Fitting an antibody to a transposase surface of mixed charge

The site on this transposase, from the Bacteroidota/Chlorobiota group, posed a problem of mixed chemistry. Lysines and glutamates lay close together on its strands, beside hydrophobic side chains and a glycine-rich loop. A binder had to cover the oily parts while accommodating charges of both signs.

The target sequence, possibly one domain of the protein, was: MFPSELMEYFEISKFELLCSLETRKEYWLIEFEEKNELPHGYSSLDYESKGFIGSKLIQDFPLRGKAVYLSINKRRWRHKQTGAIIKRDFTFIADGSKFTKELSDFLKDRG

The starting antibody Fv was: VH: EVQLQQSGTVLARPGTSVKMSCKASGYTSTDAIVHWVKQRPGQGLEWIGSIYTIPGLTNYKQKFKGKAKLTAVTSASTAYMEVNSLTNEDSAVYYCTRFELRYYKMYWGQGTLVTVSA VL: DIQMTQTTSSLSASLGDRVTIGCRASQDIGKKVNWYQQKPDGAVRLLIYYADFLESGVPSRFSGSGSGTHFSLTISNLEQEDIGTYFCHQDGLFRWTFGSGTKLEIK

Predicted complex (target, then binder):
């Protein structure tokens, strides 16, 4: 159902049915937080999580007839001594897009 | 680096509306999260609501639903808040904050003072 | 809604002191707590995010700690410019809640 990268690298931290004041339509809000599992080749002796201060909101395919919004909280890690930042990049998130890559590709094919 | 500039002081009559702005300058991204915060004189910070500039999704604290309206113009890196049916209780400083995905960082505006008097 | 409680409303300290400001959440929120400074002129800035990470450009004499329901902000080696009001903040996706604030004054 969700992109495989979401299921592999993230955990659901919130899953709610909400109603938009502006449209009066219900929608699903699903919050994902990246697991605190360092990318391959990096050690917890050297790196620590840099936490979260915000998220990216993207839209995916409808679930049970209602719009689905995914709140994606990506994690960064900081080298404890040098301050160097590492992160994962994900293919399901298109840069500057309000849609998952799969939904974006689907809409372009239909357009 | 990003800076937020909020619109100037407003003197308003009860029963009217005010629309204030929060413009981001610098090298900004198109998608951002903007929160609005109210502070009455001598009081703490109170969250009003938020807008994801893409896709324009808003969320409001219950007491501000129907009272405040959040909008954004992404091409201008500007968020707006309109507060309607003004009363003396709406006299406050209103702050915007903007989370920039490009920098993964939060910025605060300088505040907009709104004074409502007869 | 999650409530954020700051038990100390005001605090007076001397230059060079170490002060600690507490904050409690009404339920377990992990580390989703930020700390803000409001200067006397009204300017607000983020100091600490995710309970214990220092925001860029903030002096290292500021530090945060805590997880779950109990959180604290510590200011070491207090300076004149640290006068202001300090707010804890529950950073929720669609719901923000602030503590009532702790006003810090220099004797």

Numbering ran sequentially along each chain. Binder residues are marked VH or VL, and unmarked residues belong to the target. All structures and effects on binding were computed, and none was tested by experiment.

In the starting model, the VH loops lay against Ile53, Lys56, Leu57 and Tyr69, while VL met Gly51, Phe52, Leu29 and the acidic pair Glu31 and Glu33. Each variant was built on the best design so far and compared with it.

The first swap, VH Asp31→Glu, was predicted to be severely damaging. The aspartate in CDR-H1 had formed a salt bridge with Lys56, and with glutamate no reliable complex emerged. Since the charge was unchanged, the extra methylene may have misplaced the carboxylate, though there was no trustworthy structure to check.

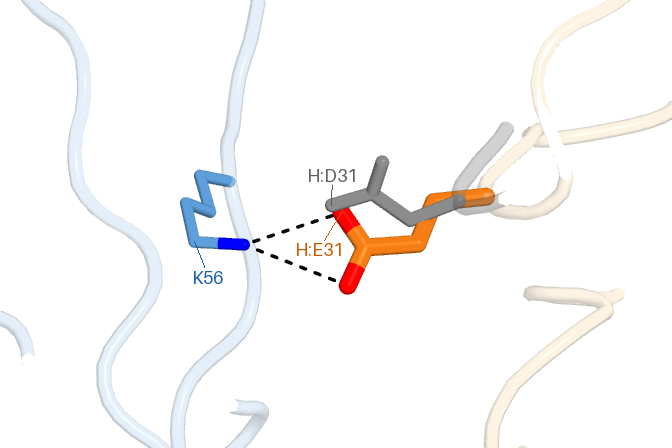
VH Asp31→Glu beside Lys56, with the old side chain gray, the new one orange and target residues blue. Here and below, any dashes link polar atoms that lie close in one sampled model; only those that persist from model to model count as bonds in the text.

VH Thr58→Phe, in CDR-H2, was favored by the calculation and became the best design so far. Threonine had touched Glu22 and hydrogen-bonded to it, whereas phenylalanine kept only the nonpolar contact. Elsewhere, VH Asp31 settled against Lys56, while VH Tyr60 lost its hydrogen bond to Glu22. A broad ring over the glutamate's methylenes was perhaps worth more than polar bonds that water could replace.

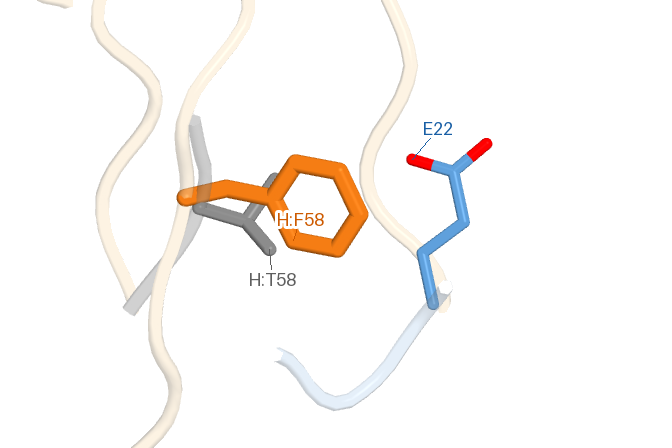
VH Thr58→Phe next to Glu22.

The variant with VH Tyr104→Gln was predicted to bind more weakly. This CDR-H3 tyrosine had rested against both Ile53 and Arg76. Glutamine stayed with Arg76 and added a hydrogen bond to it, but let go of Ile53. The new bond apparently could not make up for the ring's flat hydrophobic face.

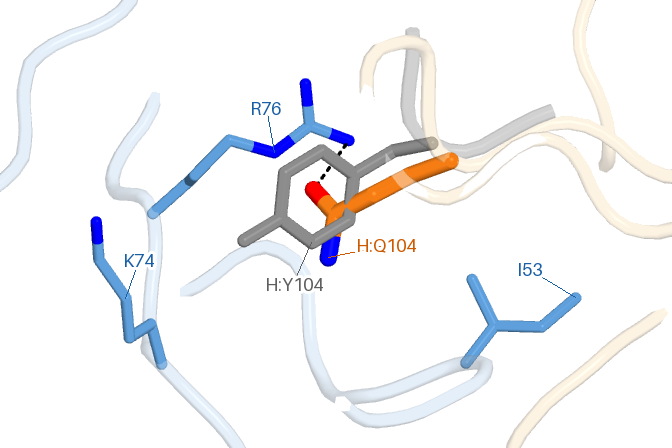
VH Tyr104→Gln with Ile53, Lys74 and Arg76.

For VL Arg95→Val, in CDR-L3, the predicted effect was negative. Arginine had formed a salt bridge with Glu16, at the price of sitting near the positive Lys14. Valine made no lasting contact with the target. It removed the repulsion and the attraction together, and the attraction seemed to have mattered more.

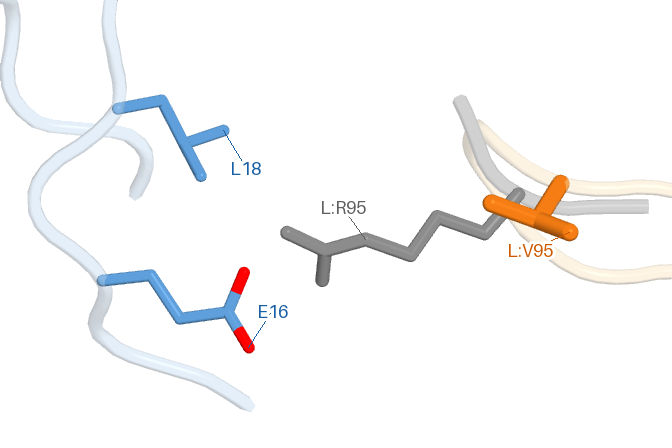
VL Arg95→Val near Glu16 and Leu18.

VL Tyr50→Ile was strongly disfavored by the calculation. The CDR-L2 tyrosine had lain over Gly51 and Phe52, and the variant could not be placed on the target with confidence. Glycine leaves the backbone exposed, offering a surface that a flat ring probably covered better than a branched side chain could.

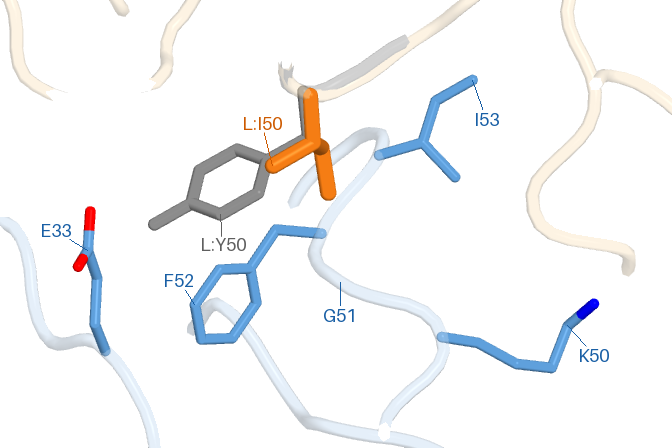
VL Tyr50→Ile, laid onto the earlier design's pose, with Glu33, Gly51 and Phe52.

VL Leu93→Thr was predicted to be advantageous and was carried forward. Leucine, in CDR-L3, had leaned on Leu29 and Glu31. Threonine gave up those contacts and hydrogen-bonded to Lys14 through its own backbone. VL Asp91 gained a backbone hydrogen bond to Lys14 too, VL Tyr50 bonded to Glu33, and VH Tyr104 reached Phe52. The smaller residue seemed to let the interface settle differently, with benefits well beyond its own position.

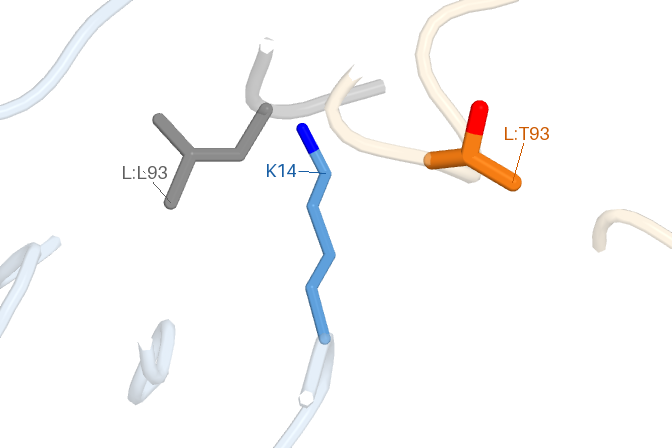
VL Leu93→Thr beside Lys14, with the old binder laid onto the new pose.

VH Tyr104→Trp was predicted to be tolerated, with no clear gain, so tyrosine stayed. By now the tyrosine touched Phe52, Ile53 and Arg76 and hydrogen-bonded to the Ile53 backbone. Tryptophan lost that bond but covered the same residues and extended to Gly51. Its larger ring plausibly made up the difference.

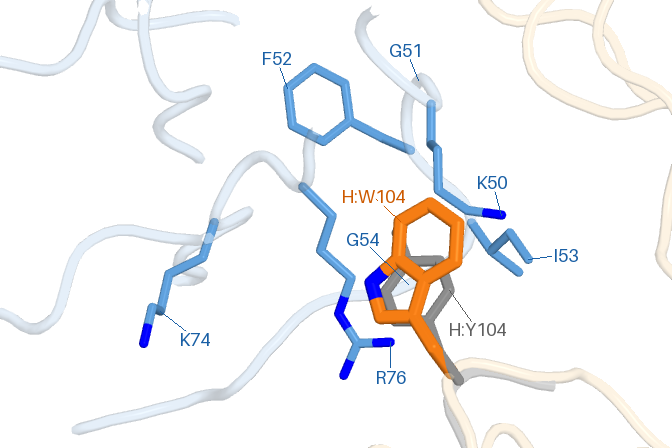
VH Tyr104→Trp with Gly51, Phe52, Ile53 and Arg76.

With VH Tyr104→Leu, the design was predicted to bind much more weakly. Leucine still touched Ile53 and Arg76, but lost Phe52 and the hydrogen bond to the Ile53 backbone. Taken with glutamine and tryptophan, this suggested that the position needed a broad aromatic ring, and that neither polarity nor hydrophobicity alone would serve.

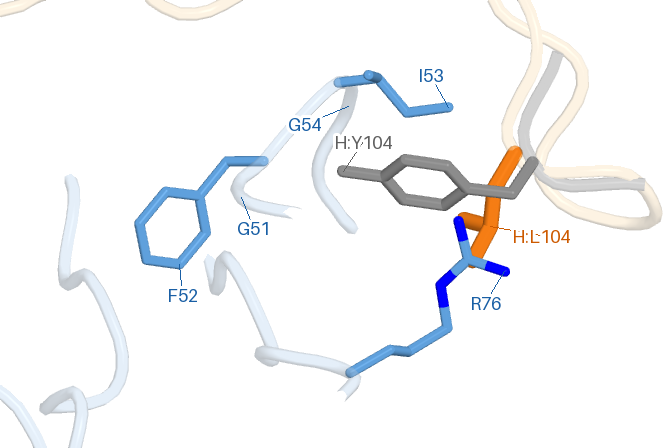
VH Tyr104→Leu with Phe52, Ile53 and Arg76.

The predicted effect of VL Phe94→Asn was about neutral, and the swap was not kept. The CDR-L3 ring had spread across Lys14, Glu16 and the stretch from Leu29 to Glu31. Asparagine left that stretch and hydrogen-bonded to Lys14 and, through its backbone, to Glu16, while VL Arg95 lost its salt bridge. This partly charged patch appeared to accept either nonpolar cover or polar partners.

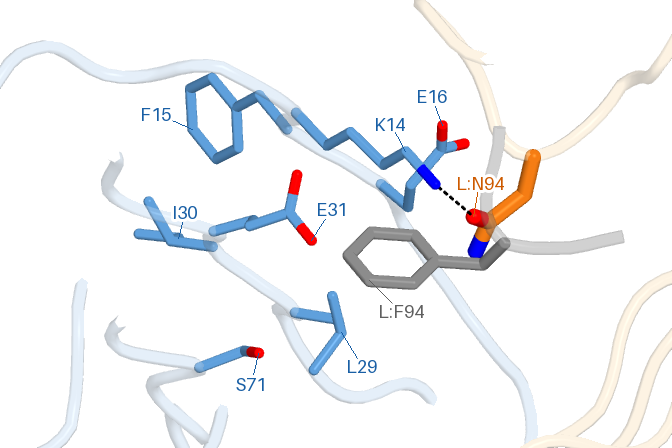
VL Phe94→Asn with Lys14, Glu16, Leu29 and Glu31.

VH Ile54→Glu, in CDR-H2, also left predicted binding essentially unchanged, and isoleucine was retained. It had rested against Lys98, and glutamate preserved that contact while adding a salt bridge. Elsewhere, VH Tyr104 slipped off Phe52. That loss, or the cost of stripping water from the paired charges, may have canceled the benefit.

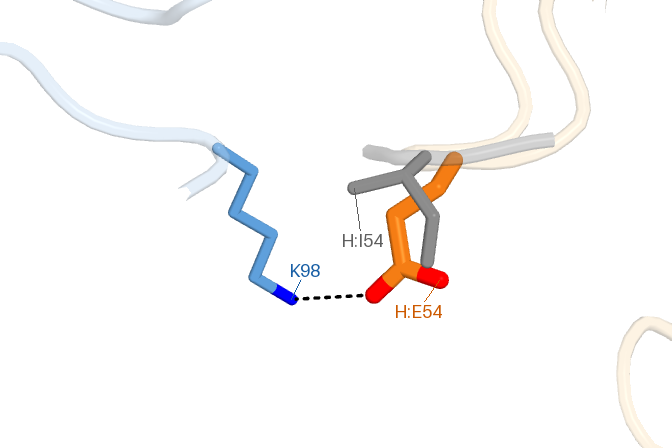
VH Ile54→Glu next to Lys98.

The variant carrying VL Thr93→Asp was superior by the score and took over as the best design so far. The backbone hydrogen bond from this position to Lys14 disappeared, and aspartate only grazed Lys14 and Glu16. Across the interface, VH Asp31 regained close contact with Lys56 and bonded to the Gly96 backbone. A negative charge near Lys14 may have helped, but the local contacts did not explain the gain.

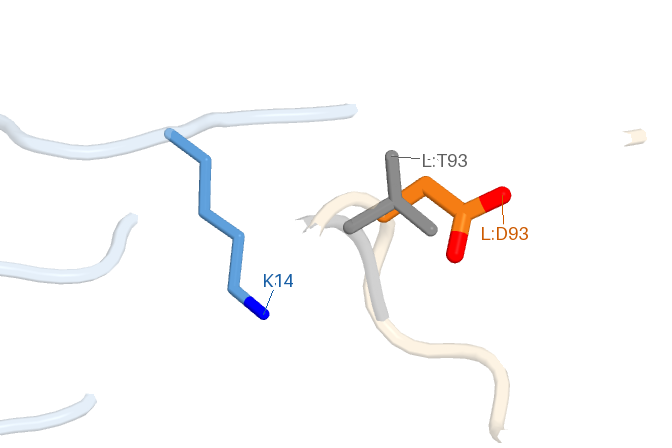
VL Thr93→Asp near Lys14.

VH Leu101→Ile, in CDR-H3, was disfavored by the calculation. Leucine had only brushed Lys56, and isoleucine pressed against it more fully. However, VH Met106 lost Ile53, VL Lys32 lost its hydrogen bond to Ser13, and VL Asp91 lost its backbone bond to Lys14. Branching next to the backbone may have nudged the loop, improving the local fit at the expense of distant contacts.

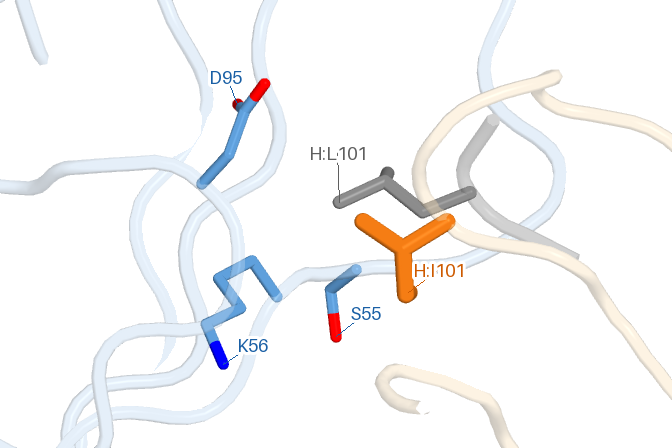
VH Leu101→Ile with Ser55, Lys56 and Asp95.

VL Gly92→Asn was predicted to be damaging. Glycine had made only glancing contact with Lys14, and asparagine did little more with Ser13 and Lys14, yet the whole binder shifted. VH Tyr52 picked up Leu18 and Leu29, while VH Asp31 lost its bonds to Lys56 and Gly96, and VH Ile54 left Lys98. CDR-L3 probably relied on glycine's small size or backbone freedom.

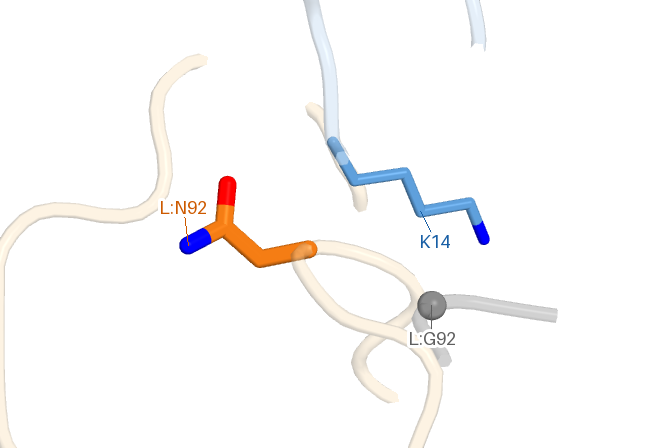
VL Gly92→Asn near Lys14.

VL Arg95→Ile proved far inferior by the score. The salt bridge to Glu16 vanished, and isoleucine found no stable partner. The Ser13 bond of VL Lys32 and the backbone bond of VL Asp91 to Lys14 went as well. As with valine, a branched hydrocarbon seemed a poor substitute for a long, positive side chain.

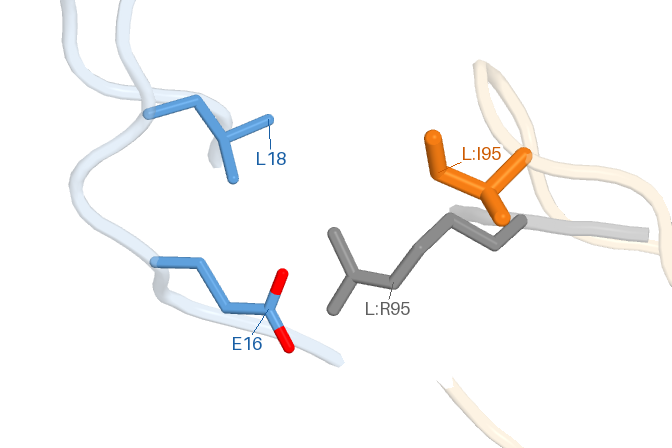
VL Arg95→Ile near Glu16 and Leu18.

For VH Tyr52→Asn, the predicted effect was strongly negative. The CDR-H2 tyrosine had lain against the target's Leu57, and without it the modeling found no dependable binding arrangement. A small amide presumably could not cover that leucine, although the ring may also have supported its own loop.

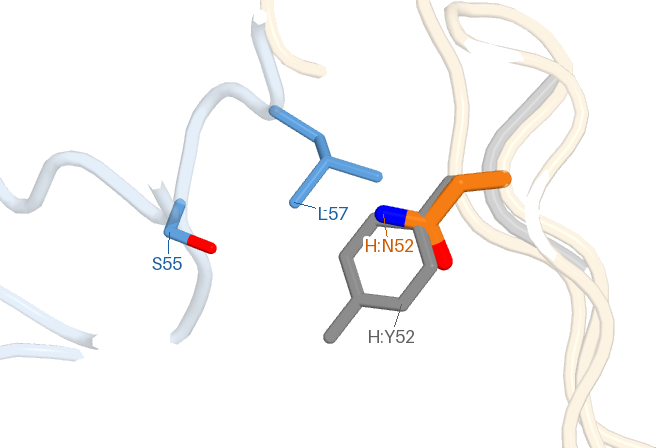
VH Tyr52→Asn, laid onto the earlier design's pose, with Ser55 and Leu57.

VL Asp91→Gln was predicted to weaken binding greatly. Aspartate had held Lys14 through both a salt bridge and a backbone hydrogen bond. Glutamine bonded to the Ile53 backbone instead, while VH Met106 lost Ile53 and VL Tyr49 lost its hydrogen bond to Arg76. The short, charged side chain appeared to anchor CDR-L3 in a way the longer, neutral one could not.

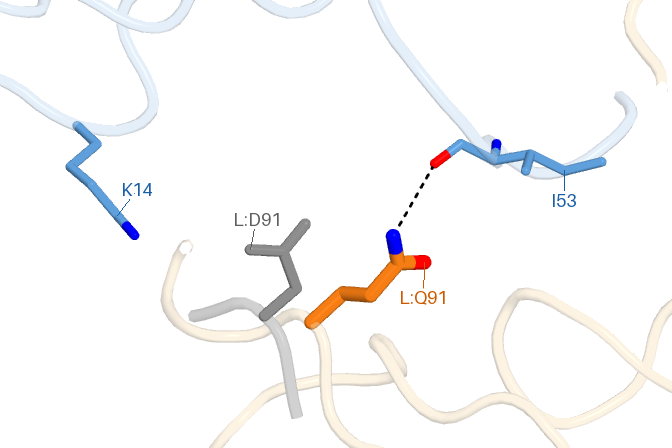
VL Asp91→Gln with Lys14 and Ile53.

VH Phe58→Thr, which restored the starting residue, was inferior by the score. Threonine recovered its hydrogen bond to Glu22 but gave up the ring's nonpolar contact. The calculation had thus preferred phenylalanine in two different backgrounds, supporting the idea that covering this glutamate counted for more than bonding to it.

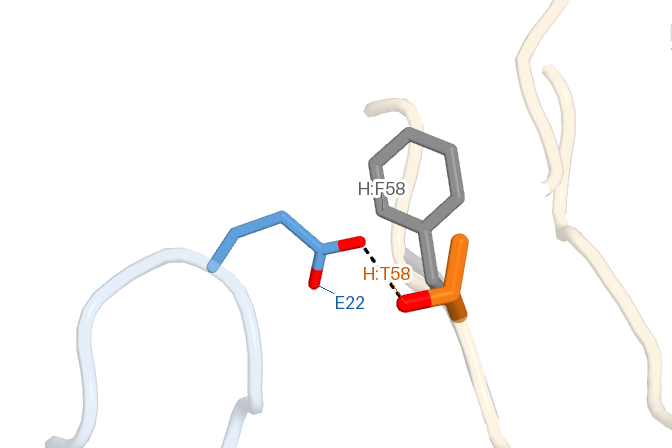
VH Phe58→Thr next to Glu22.

The best design overall carried VH Thr58→Phe and VL Leu93→Asp, the latter reached by way of threonine. It had a confidently modeled interface and was predicted to bind far more tightly than the starting antibody.

Its sequence was: VH: EVQLQQSGTVLARPGTSVKMSCKASGYTSTDAIVHWVKQRPGQGLEWIGSIYTIPGLFNYKQKFKGKAKLTAVTSASTAYMEVNSLTNEDSAVYYCTRFELRYYKMYWGQGTLVTVSA VL: DIQMTQTTSSLSASLGDRVTIGCRASQDIGKKVNWYQQKPDGAVRLLIYYADFLESGVPSRFSGSGSGTHFSLTISNLEQEDIGTYFCHQDGDFRWTFGSGTKLEIK

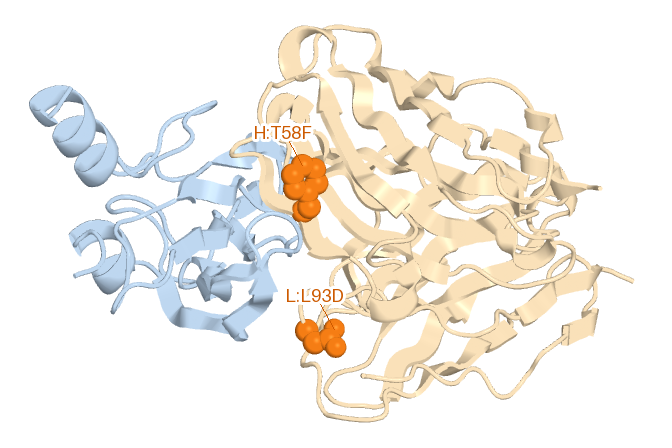
The whole final complex, with the target pale blue, the binder pale orange and side chains that differ from the start as orange spheres.

For this target, the predictions favored aromatic rings at the heart of the interface: VL Tyr50 over Gly51 and Phe52, tyrosine or tryptophan at VH 104 against Ile53 and Arg76, and VH Tyr52 on Leu57. They also favored phenylalanine at VH 58, over Glu22. Around these rings they called for well-placed charges, with VH Asp31 facing Lys56, VL Asp91 facing Lys14 and VL Arg95 facing Glu16. CDR-L3 did best with glycine at VL 92 and a small polar residue, preferably aspartate, at VL 93, while VL 94 and VH 54 allowed some choice.

The changes to avoid, by these predictions, were replacing the central rings with nonaromatic side chains, lengthening the aspartates at VH 31 and VL 91, trading VL Arg95 for a branched hydrocarbon, and putting isoleucine at VH 101. A new hydrogen bond or salt bridge was not in itself enough to improve predicted binding, which seemed to depend on keeping the rest of the interface seated.